The target is a DUF2294 family protein from Actinomycetota, possibly a single domain of it.

Target sequence: MAVTRGSTPSLQQELNDLVARTFHRYTGRGATRSRCVLGDDTVLVVLQDTLTKGEQVLVEHGRGADVLQLRTSYQEVMREELVAGVEGLTGRPVVAFLSANQVDPDYAAEVFVLGEAPQD

Starting minibinder: SSSGVTIDKSLSKKTKKVLLKALKKFSKEAEKDGTFSDGIIVFDAEGKVILEADNIPDAIAALEEALKQ

Predicted complex (target, then binder):
């Protein structure tokens, strides 16, 4: 319950929190594990254990393809908000957004390819 | 070459290299549980699909092949 006003979150932490919170708000469930990996021109966020209970039931009954399609639809809907947040945090334009999903094991990746920072 | 992988032919070599690097890093993260066998989709900033593949290894192989051109 401690207040953390004396510390500034790292860019990695801010990006991780952005993606994880956006996932939770849109799907109704957050990943149990997530982490951000920064490259020179990339933001990679890996999320684990992302599926809702309903989605897990579908996977258990051989309907994983339906779950993948639903996840693609969520990521299409989230894209504008995710991209805007990443652009705001990094100060660089996002030129591509990669979304990859796996239902077994339950893995998701959100990758943002960054362009050159705007001048001034 | 046409094994369920689609790559937007207008992608720059720079973009292909960045995507390839990102996919390899993601593949390493997923490798603990075997080859990532589910679908992959990549969008550009406008929401256009620029890469679609049945799995990560196929996407990587296709990008590597495209970069050899």
């Amino acid at each position: 319950m401690a207040v953390t006003r004396g510390s500034t979150p790292s860019l990695q932490q801010e990006l991780n929190d952005l993606v994880a919170r956006t996932f939770h708000r849109y799907t109704g469930r957050g990943a149990t594990r997530s982490r951000c990996v920064l490259g020179d021109d990339t933001v990679l966020v890996v999320l684990q254990d992302t599926l809702t209970k309903g989605e897990q039931v579908l996977v258990e009954h051989g309907r994983g393809a339906d779950v993948l399609q639903l996840r693609t639809s969520y990521q299409e809907v989230m894209r504008e908000e995710l991209v805007a947040g990443v652009e705001g945090l990094t100060g660089r334009p996002v030129v591509a957004f990669l979304s990859a999903n796996q239902v077994d094991p339950d893995y998701a990746a959100e990758v943002f390819v960054l362009g050159e920072a705007p001048q001034d | 070459s046409s094994s369920g992988v689609t790559i937007d032919k207008s992608l720059s070599k720079k973009t292909k290299k960045v995507l390839l690097k990102a996919l390899k890093k993601f593949s390493k993260e997923a490798e603990k549980d075997g080859t990532f066998s589910d679908g992959i989709i990549v969008f550009d900033a406008e929401g256009k699909v620029i890469l679609e593949a049945d799995n990560i290894p196929d996407a990587i192989a296709a990008l590597e092949e495209a970069l050899k051109q």

Every structure and binding outcome here is a prediction from computed models of the complex, not a measurement.

## Candidate 1: F26H

Phe26, in the binder's first helix, rests against the target's Ala100, Tyr107 and Ala109. The predicted verdict on F26H is weaker binding, so the starting design remains the baseline.

The variant has no reliable pose from which to read contacts. Histidine is smaller and more polar than phenylalanine, and probably a poor match for this largely nonpolar patch.

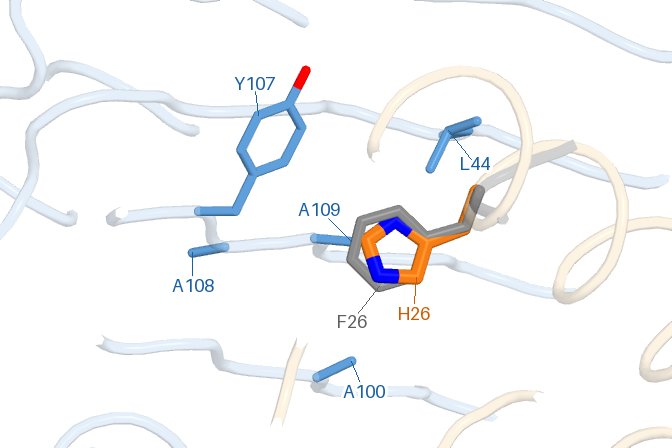
F26H laid onto the earlier design's pose near target Ala100, Tyr107 and Ala109, with the old side chain gray, the new one orange and target residues blue. Each close-up shows one of several predicted models, with close polar atoms joined by dashes; the description keeps to bonds found in a majority of the models.

## Candidate 2: V42P

Val42 sits in the binder's first strand and touches target Leu98. In the model, the V42P change seems to hurt binding, and it is dropped.

No convincing placement emerges. Val42's neighbors on both sides form backbone hydrogen bonds with a target strand, and proline, with its constrained ring and missing amide hydrogen, likely distorts that pairing.

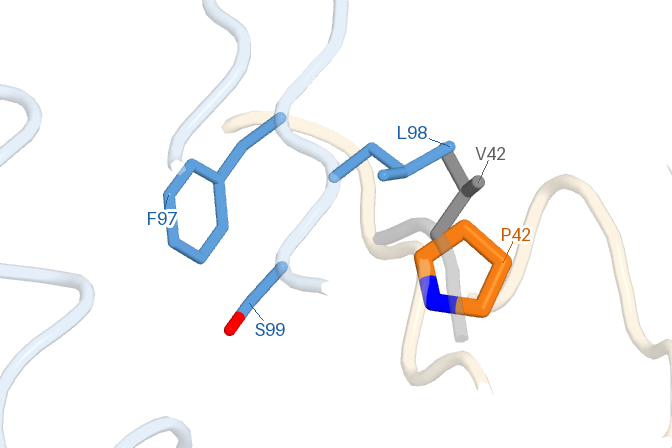
V42P beside target Phe97, Leu98 and Ser99.

## Candidate 3: A22W

Ala22, in the binder's first helix, only grazes target Thr42 and Val111. The predicted effect of A22W on binding is unfavorable, and alanine stays.

The complex cannot be modeled with confidence. Light contact need not mean spare room, and tryptophan may be too bulky to fit between the helix and the target's sheet.

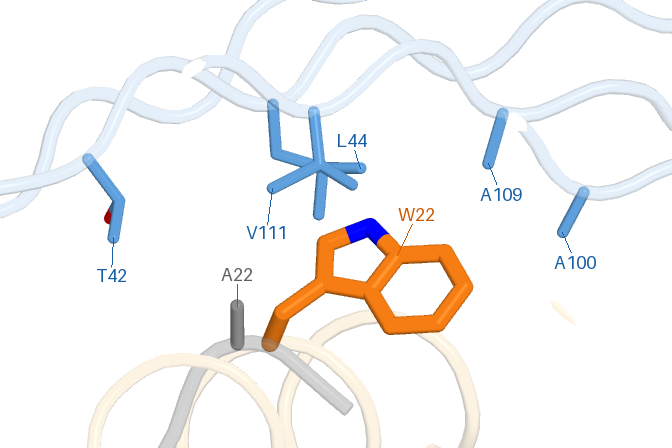
A22W near target Thr42, Leu44 and Val111.

## Candidate 4: F43Y

The binder's Phe43 lies against target Glu76 and Phe97, and pairs with Phe97 backbone to backbone. In silico, the F43Y variant's affinity is about level with the baseline's, so the edit is not adopted.

Tyr43 keeps those contacts, reaches target Arg79 and hydrogen-bonds to Glu76. The shared aromatic ring probably does the useful work, while the new bond may only repay the cost of pulling polar groups out of water.

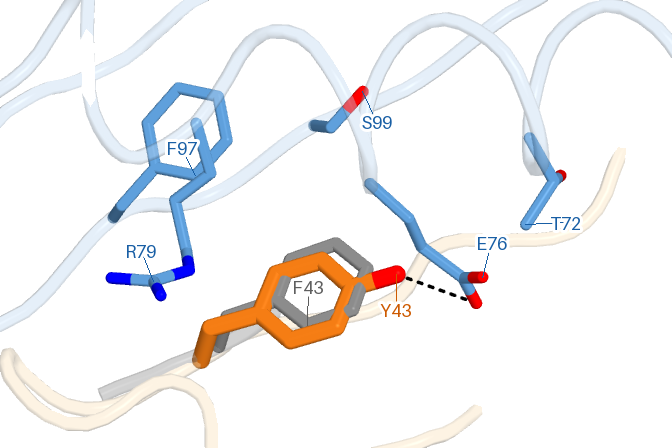
F43Y with target Glu76, Arg79 and Phe97.

## Candidate 5: D38N

Asp38, in the loop before the binder's first strand, touches target Leu68 and Gln102 and hydrogen-bonds to the backbone of Val103. The predicted affinity with D38N far exceeds the baseline's, and this becomes the new baseline.

Asn38 hydrogen-bonds to Gln102, and the pose shifts. Binder Lys14 gains a salt bridge with target Asp41, while binder Thr15 and Val18 meet target Val113 and Thr42, respectively. Binder Ala45 loses its bond to target Arg79. A neutral amide probably settles here more easily than a negative charge, though the repositioning may contribute too.

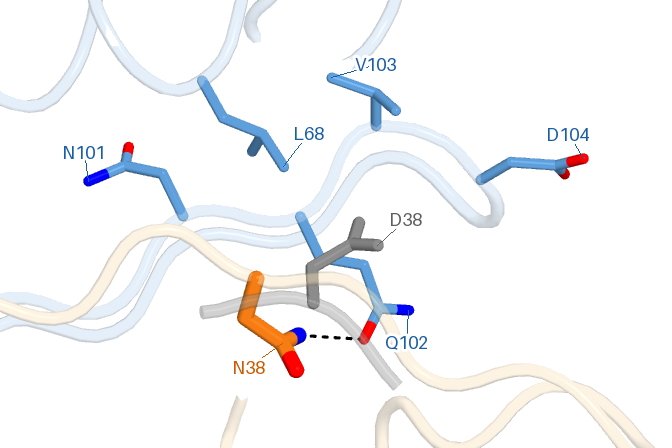
D38N among target Leu68, Asn101, Gln102 and Val103.

## Candidate 6: F43R

In the new baseline, binder Phe43 contacts target Glu76, Arg79 and Phe97. For F43R, the computed verdict is that binding worsens, so phenylalanine stays.

Arg43 forms a salt bridge with Glu76 and keeps the backbone pairing, but stops packing against Arg79 and Phe97 as the binder shifts. Together with the tyrosine result, this suggests that an aromatic ring is worth more here than a polar link to Glu76.

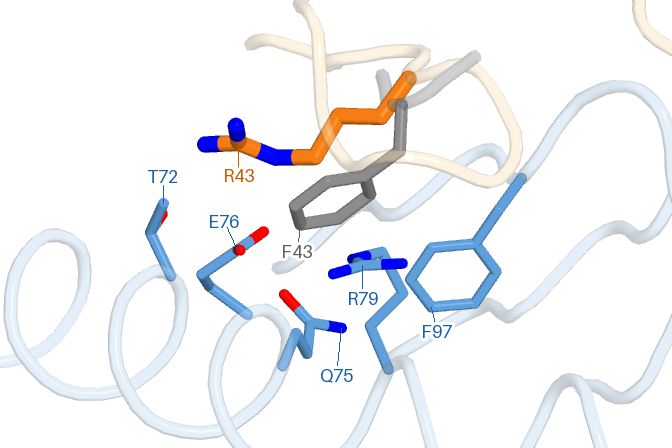
F43R with target Glu76, Arg79 and Phe97.

## Candidate 7: E52R

Glu52, on the binder's second strand, sits close to another negative charge, target Glu76. The E52R change seems to help predicted binding, and it joins D38N in the baseline.

Arg52 forms a salt bridge with Glu76, most likely turning repulsion into attraction. Unlike the arginine at position 43, it gets there without sacrificing an aromatic contact.

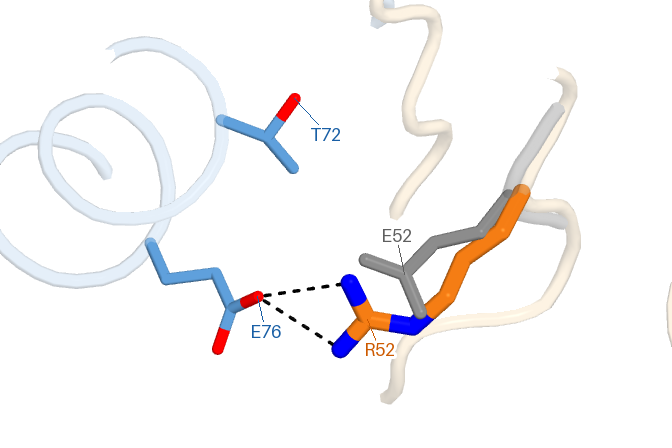
E52R near target Thr72 and Glu76.

## Candidate 8: I40Y

Ile40, in the binder's first strand, nestles against target Leu98 and Ala100. The computed effect of I40Y is strongly unfavorable, and the baseline stands.

Tyr40 touches Ala100 but no longer Leu98. Elsewhere, new contacts such as binder Phe26 with target Leu44 replace others, including binder Leu11 with target Ala96. The long, flat ring apparently cannot reproduce isoleucine's compact fit.

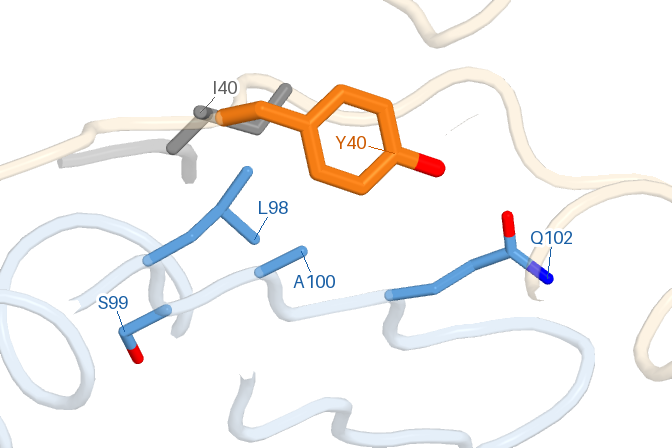
I40Y with target Leu98, Ala100 and Gln102.

## Candidate 9: R52P

The binder's Arg52 holds a salt bridge with target Glu76. In silico, affinity falls far below the baseline's with R52P, so arginine is retained.

Pro52 makes no lasting contact with the target. Beyond removing the charge pair, proline may disrupt the binder's second strand, so the drop cannot be assigned to the salt bridge alone.

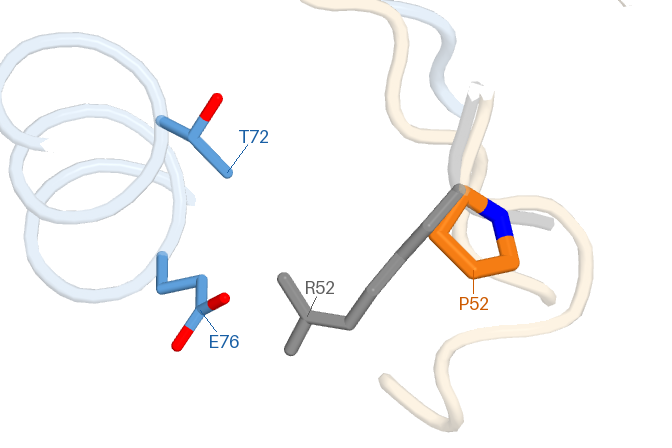
R52P near target Thr72 and Glu76.

## Candidate 10: I40S

This candidate returns to binder Ile40 and its contacts with target Leu98 and Ala100. The modeled affinity with I40S trails the baseline's by a wide margin, and the edit is discarded.

Ser40 keeps only Ala100, and binder Leu11 and Phe26 lose target Ala96 and Val46, respectively. Both a larger and a smaller replacement give up Leu98, which points to a need for a medium-sized, nonpolar side chain.

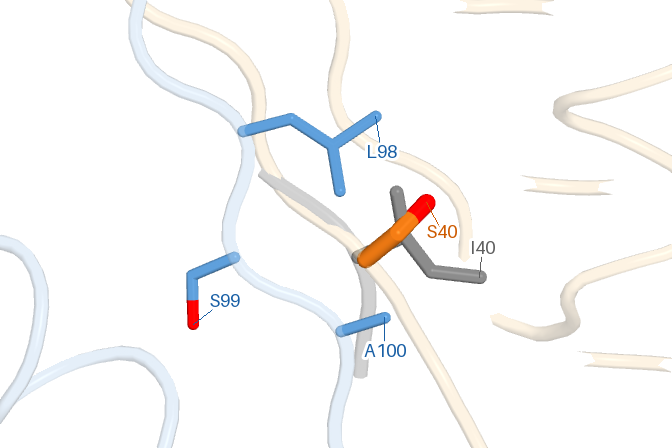
I40S beside target Leu98, Ser99 and Ala100.

## Candidate 11: L11V

Leu11, in the loop ahead of the binder's first helix, leans on target Ala96. The predicted verdict on L11V is poorer binding, leaving the baseline unchanged.

Val11 has no steady partner on the target, and a hydrogen bond from binder Ala30's backbone to target Gln102 also disappears. Valine is one carbon shorter than leucine and probably lacks the reach.

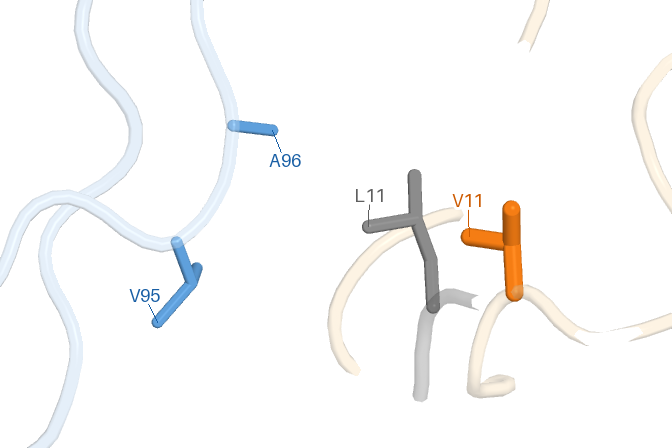
L11V near target Val95 and Ala96.

## Candidate 12: A45V

Ala45, just past the binder's first strand, touches target Val95 and shares a backbone hydrogen bond with it. The A45V change seems to hurt modeled binding badly, and it is rejected.

Val45 contacts target Val94 and Val95, but its backbone now bonds to target Arg79 instead. The pose moves, taking binder Leu11 off target Ala96 and binder Thr15 and Leu19 off target Val113. The branched side chain may crowd this end of the strand pairing.

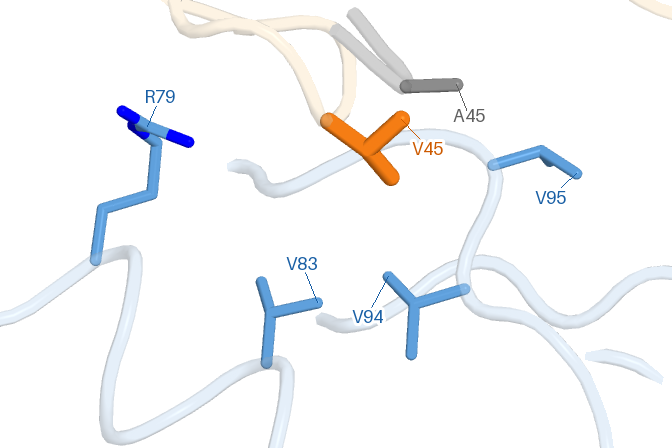
A45V among target Arg79, Val94 and Val95.

## Candidate 13: N38E

The binder's Asn38 touches and hydrogen-bonds to target Gln102. The predicted effect of N38E is highly unfavorable, so asparagine remains.

Glu38 contacts target Leu68 and Gln102 and makes a backbone bond with Asn101, but loses its own hydrogen bond to Gln102. Both acidic residues tried here fare much worse than asparagine, and both lie against the nonpolar Leu68, suggesting that this spot disfavors negative charge.

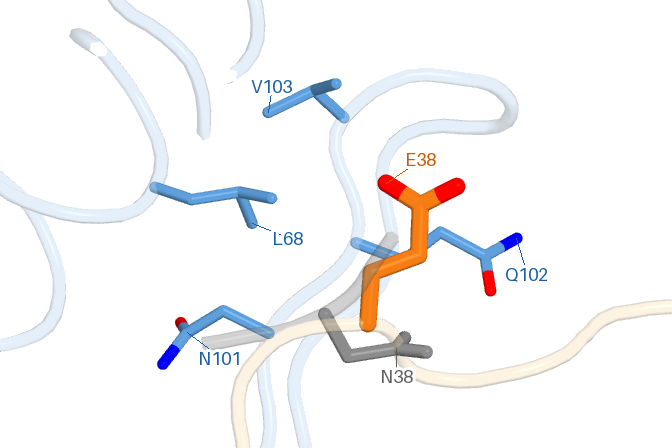
N38E with target Leu68, Asn101 and Gln102.

## Candidate 14: S37L

Ser37, in the same binder loop, brushes target Leu68, Asn101, Gln102 and Val103. In silico, the S37L variant's affinity drops steeply relative to the baseline, and serine is kept.

Leu37 packs against target Ala100, Asn101, Gln102 and Tyr107, while contacts reshuffle elsewhere. That extra packing does not explain the decline. Possibly the loop needs a small, polar residue to hold its shape.

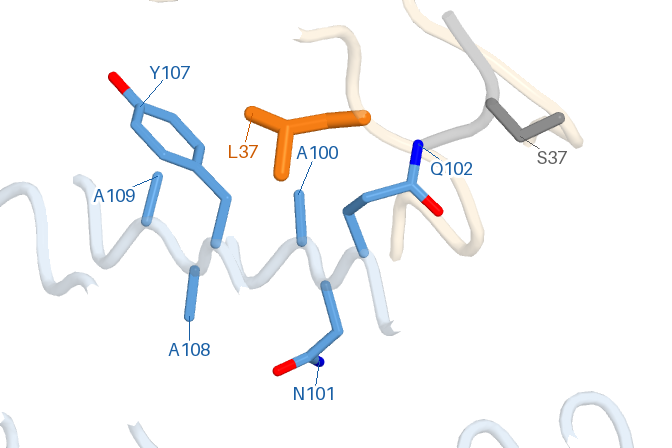
S37L near target Ala100, Asn101, Gln102 and Tyr107, with the old binder laid onto the new pose.

## Candidate 15: L19S

Leu19, in the binder's first helix, contacts target Leu98 and Val113. The computed affinity with L19S falls well short of the baseline's, which carries on unchanged.

Ser19 makes no consistent target contact, and the binder shifts, bringing its Phe26 onto target Val111 and its Glu29 onto target Val37 and Leu44. Serine probably leaves a gap in the hydrophobic packing that those gains cannot offset.

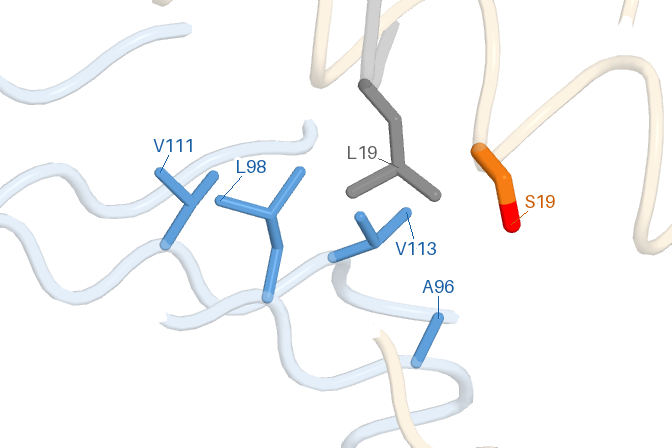
L19S near target Leu98, Val111 and Val113.

## Candidate 16: V18L

Val18, next door in the binder's helix, touches target Thr42 and Val113. The predicted verdict on V18L is improved binding, and the edit enters the baseline.

Leu18 keeps Val113 and trades Thr42 for target Asp41. The pose shifts: binder Lys14 switches its salt bridge from Asp41 to target Glu116, binder Lys25 meets target Gly39 and Thr42, and binder Leu11 and Thr15 lose their contacts. Leucine's longer reach and greater preference for helices may both help. Several weaker candidates also lose the Leu11 and Thr15 contacts, so those losses alone are a poor guide.

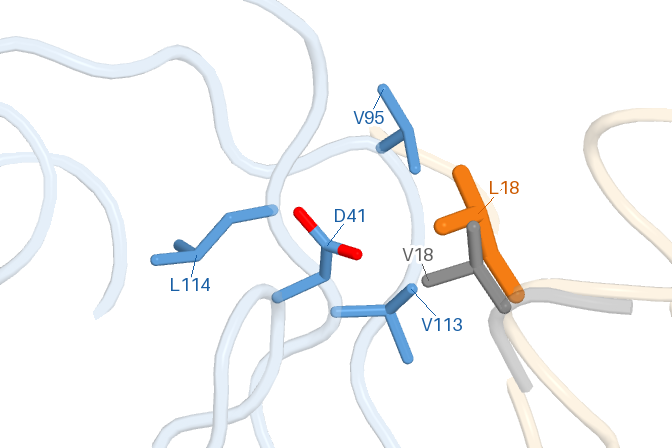
V18L near target Asp41 and Val113, with the old binder laid onto the new pose.

## What the target wants

The best design is V18L/D38N/E52R. It is predicted to bind far better than the starting design, with a confidently modeled interface.

Final sequence: SSSGVTIDKSLSKKTKKLLLKALKKFSKEAEKDGTFSNGIIVFDAEGKVILRADNIPDAIAALEEALKQ

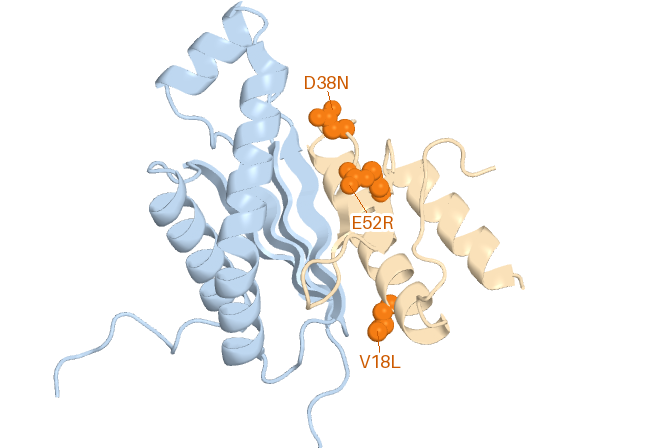
The final complex, with the target pale blue, the binder pale orange and the side chains changed by V18L/D38N/E52R as orange spheres.

The predictions favor a binder that extends the target's sheet, pairing the backbones of binder Ile41 and Phe43 with target Ser99 and Phe97. That strand does best with nonpolar residues at 40 and 42, isoleucine and valine here, against target Leu98, an aromatic ring at 43, and a small alanine just beyond at 45.

The binder's helix covers the face of the sheet, with Phe26 on the patch around target Ala100, Tyr107 and Ala109, and Leu23 on target Leu98. The models prefer leucine at binder positions 11, 18 and 19, although only Leu18 shows a clear target contact in the final pose, and alanine over tryptophan at 22.

Around the edges, they favor a small Ser37 and a neutral Asn38 in the binder loop facing target Gln102. Binder Glu29 and Asp33 pair with target Arg35, and binder Lys14 with target Glu116, though no edit tests these directly. Arginine is preferred at binder position 52, near target Glu76, even if their salt bridge is not evident in the final model.

The changes to avoid in the binder, by these predictions, are proline in the strands, acids at 38, extra bulk at 22, 37, 40 or 45, and polar replacements at 19, 26 or 40. A new contact or salt bridge is not enough by itself, especially when it costs a well-fitted hydrophobic side chain.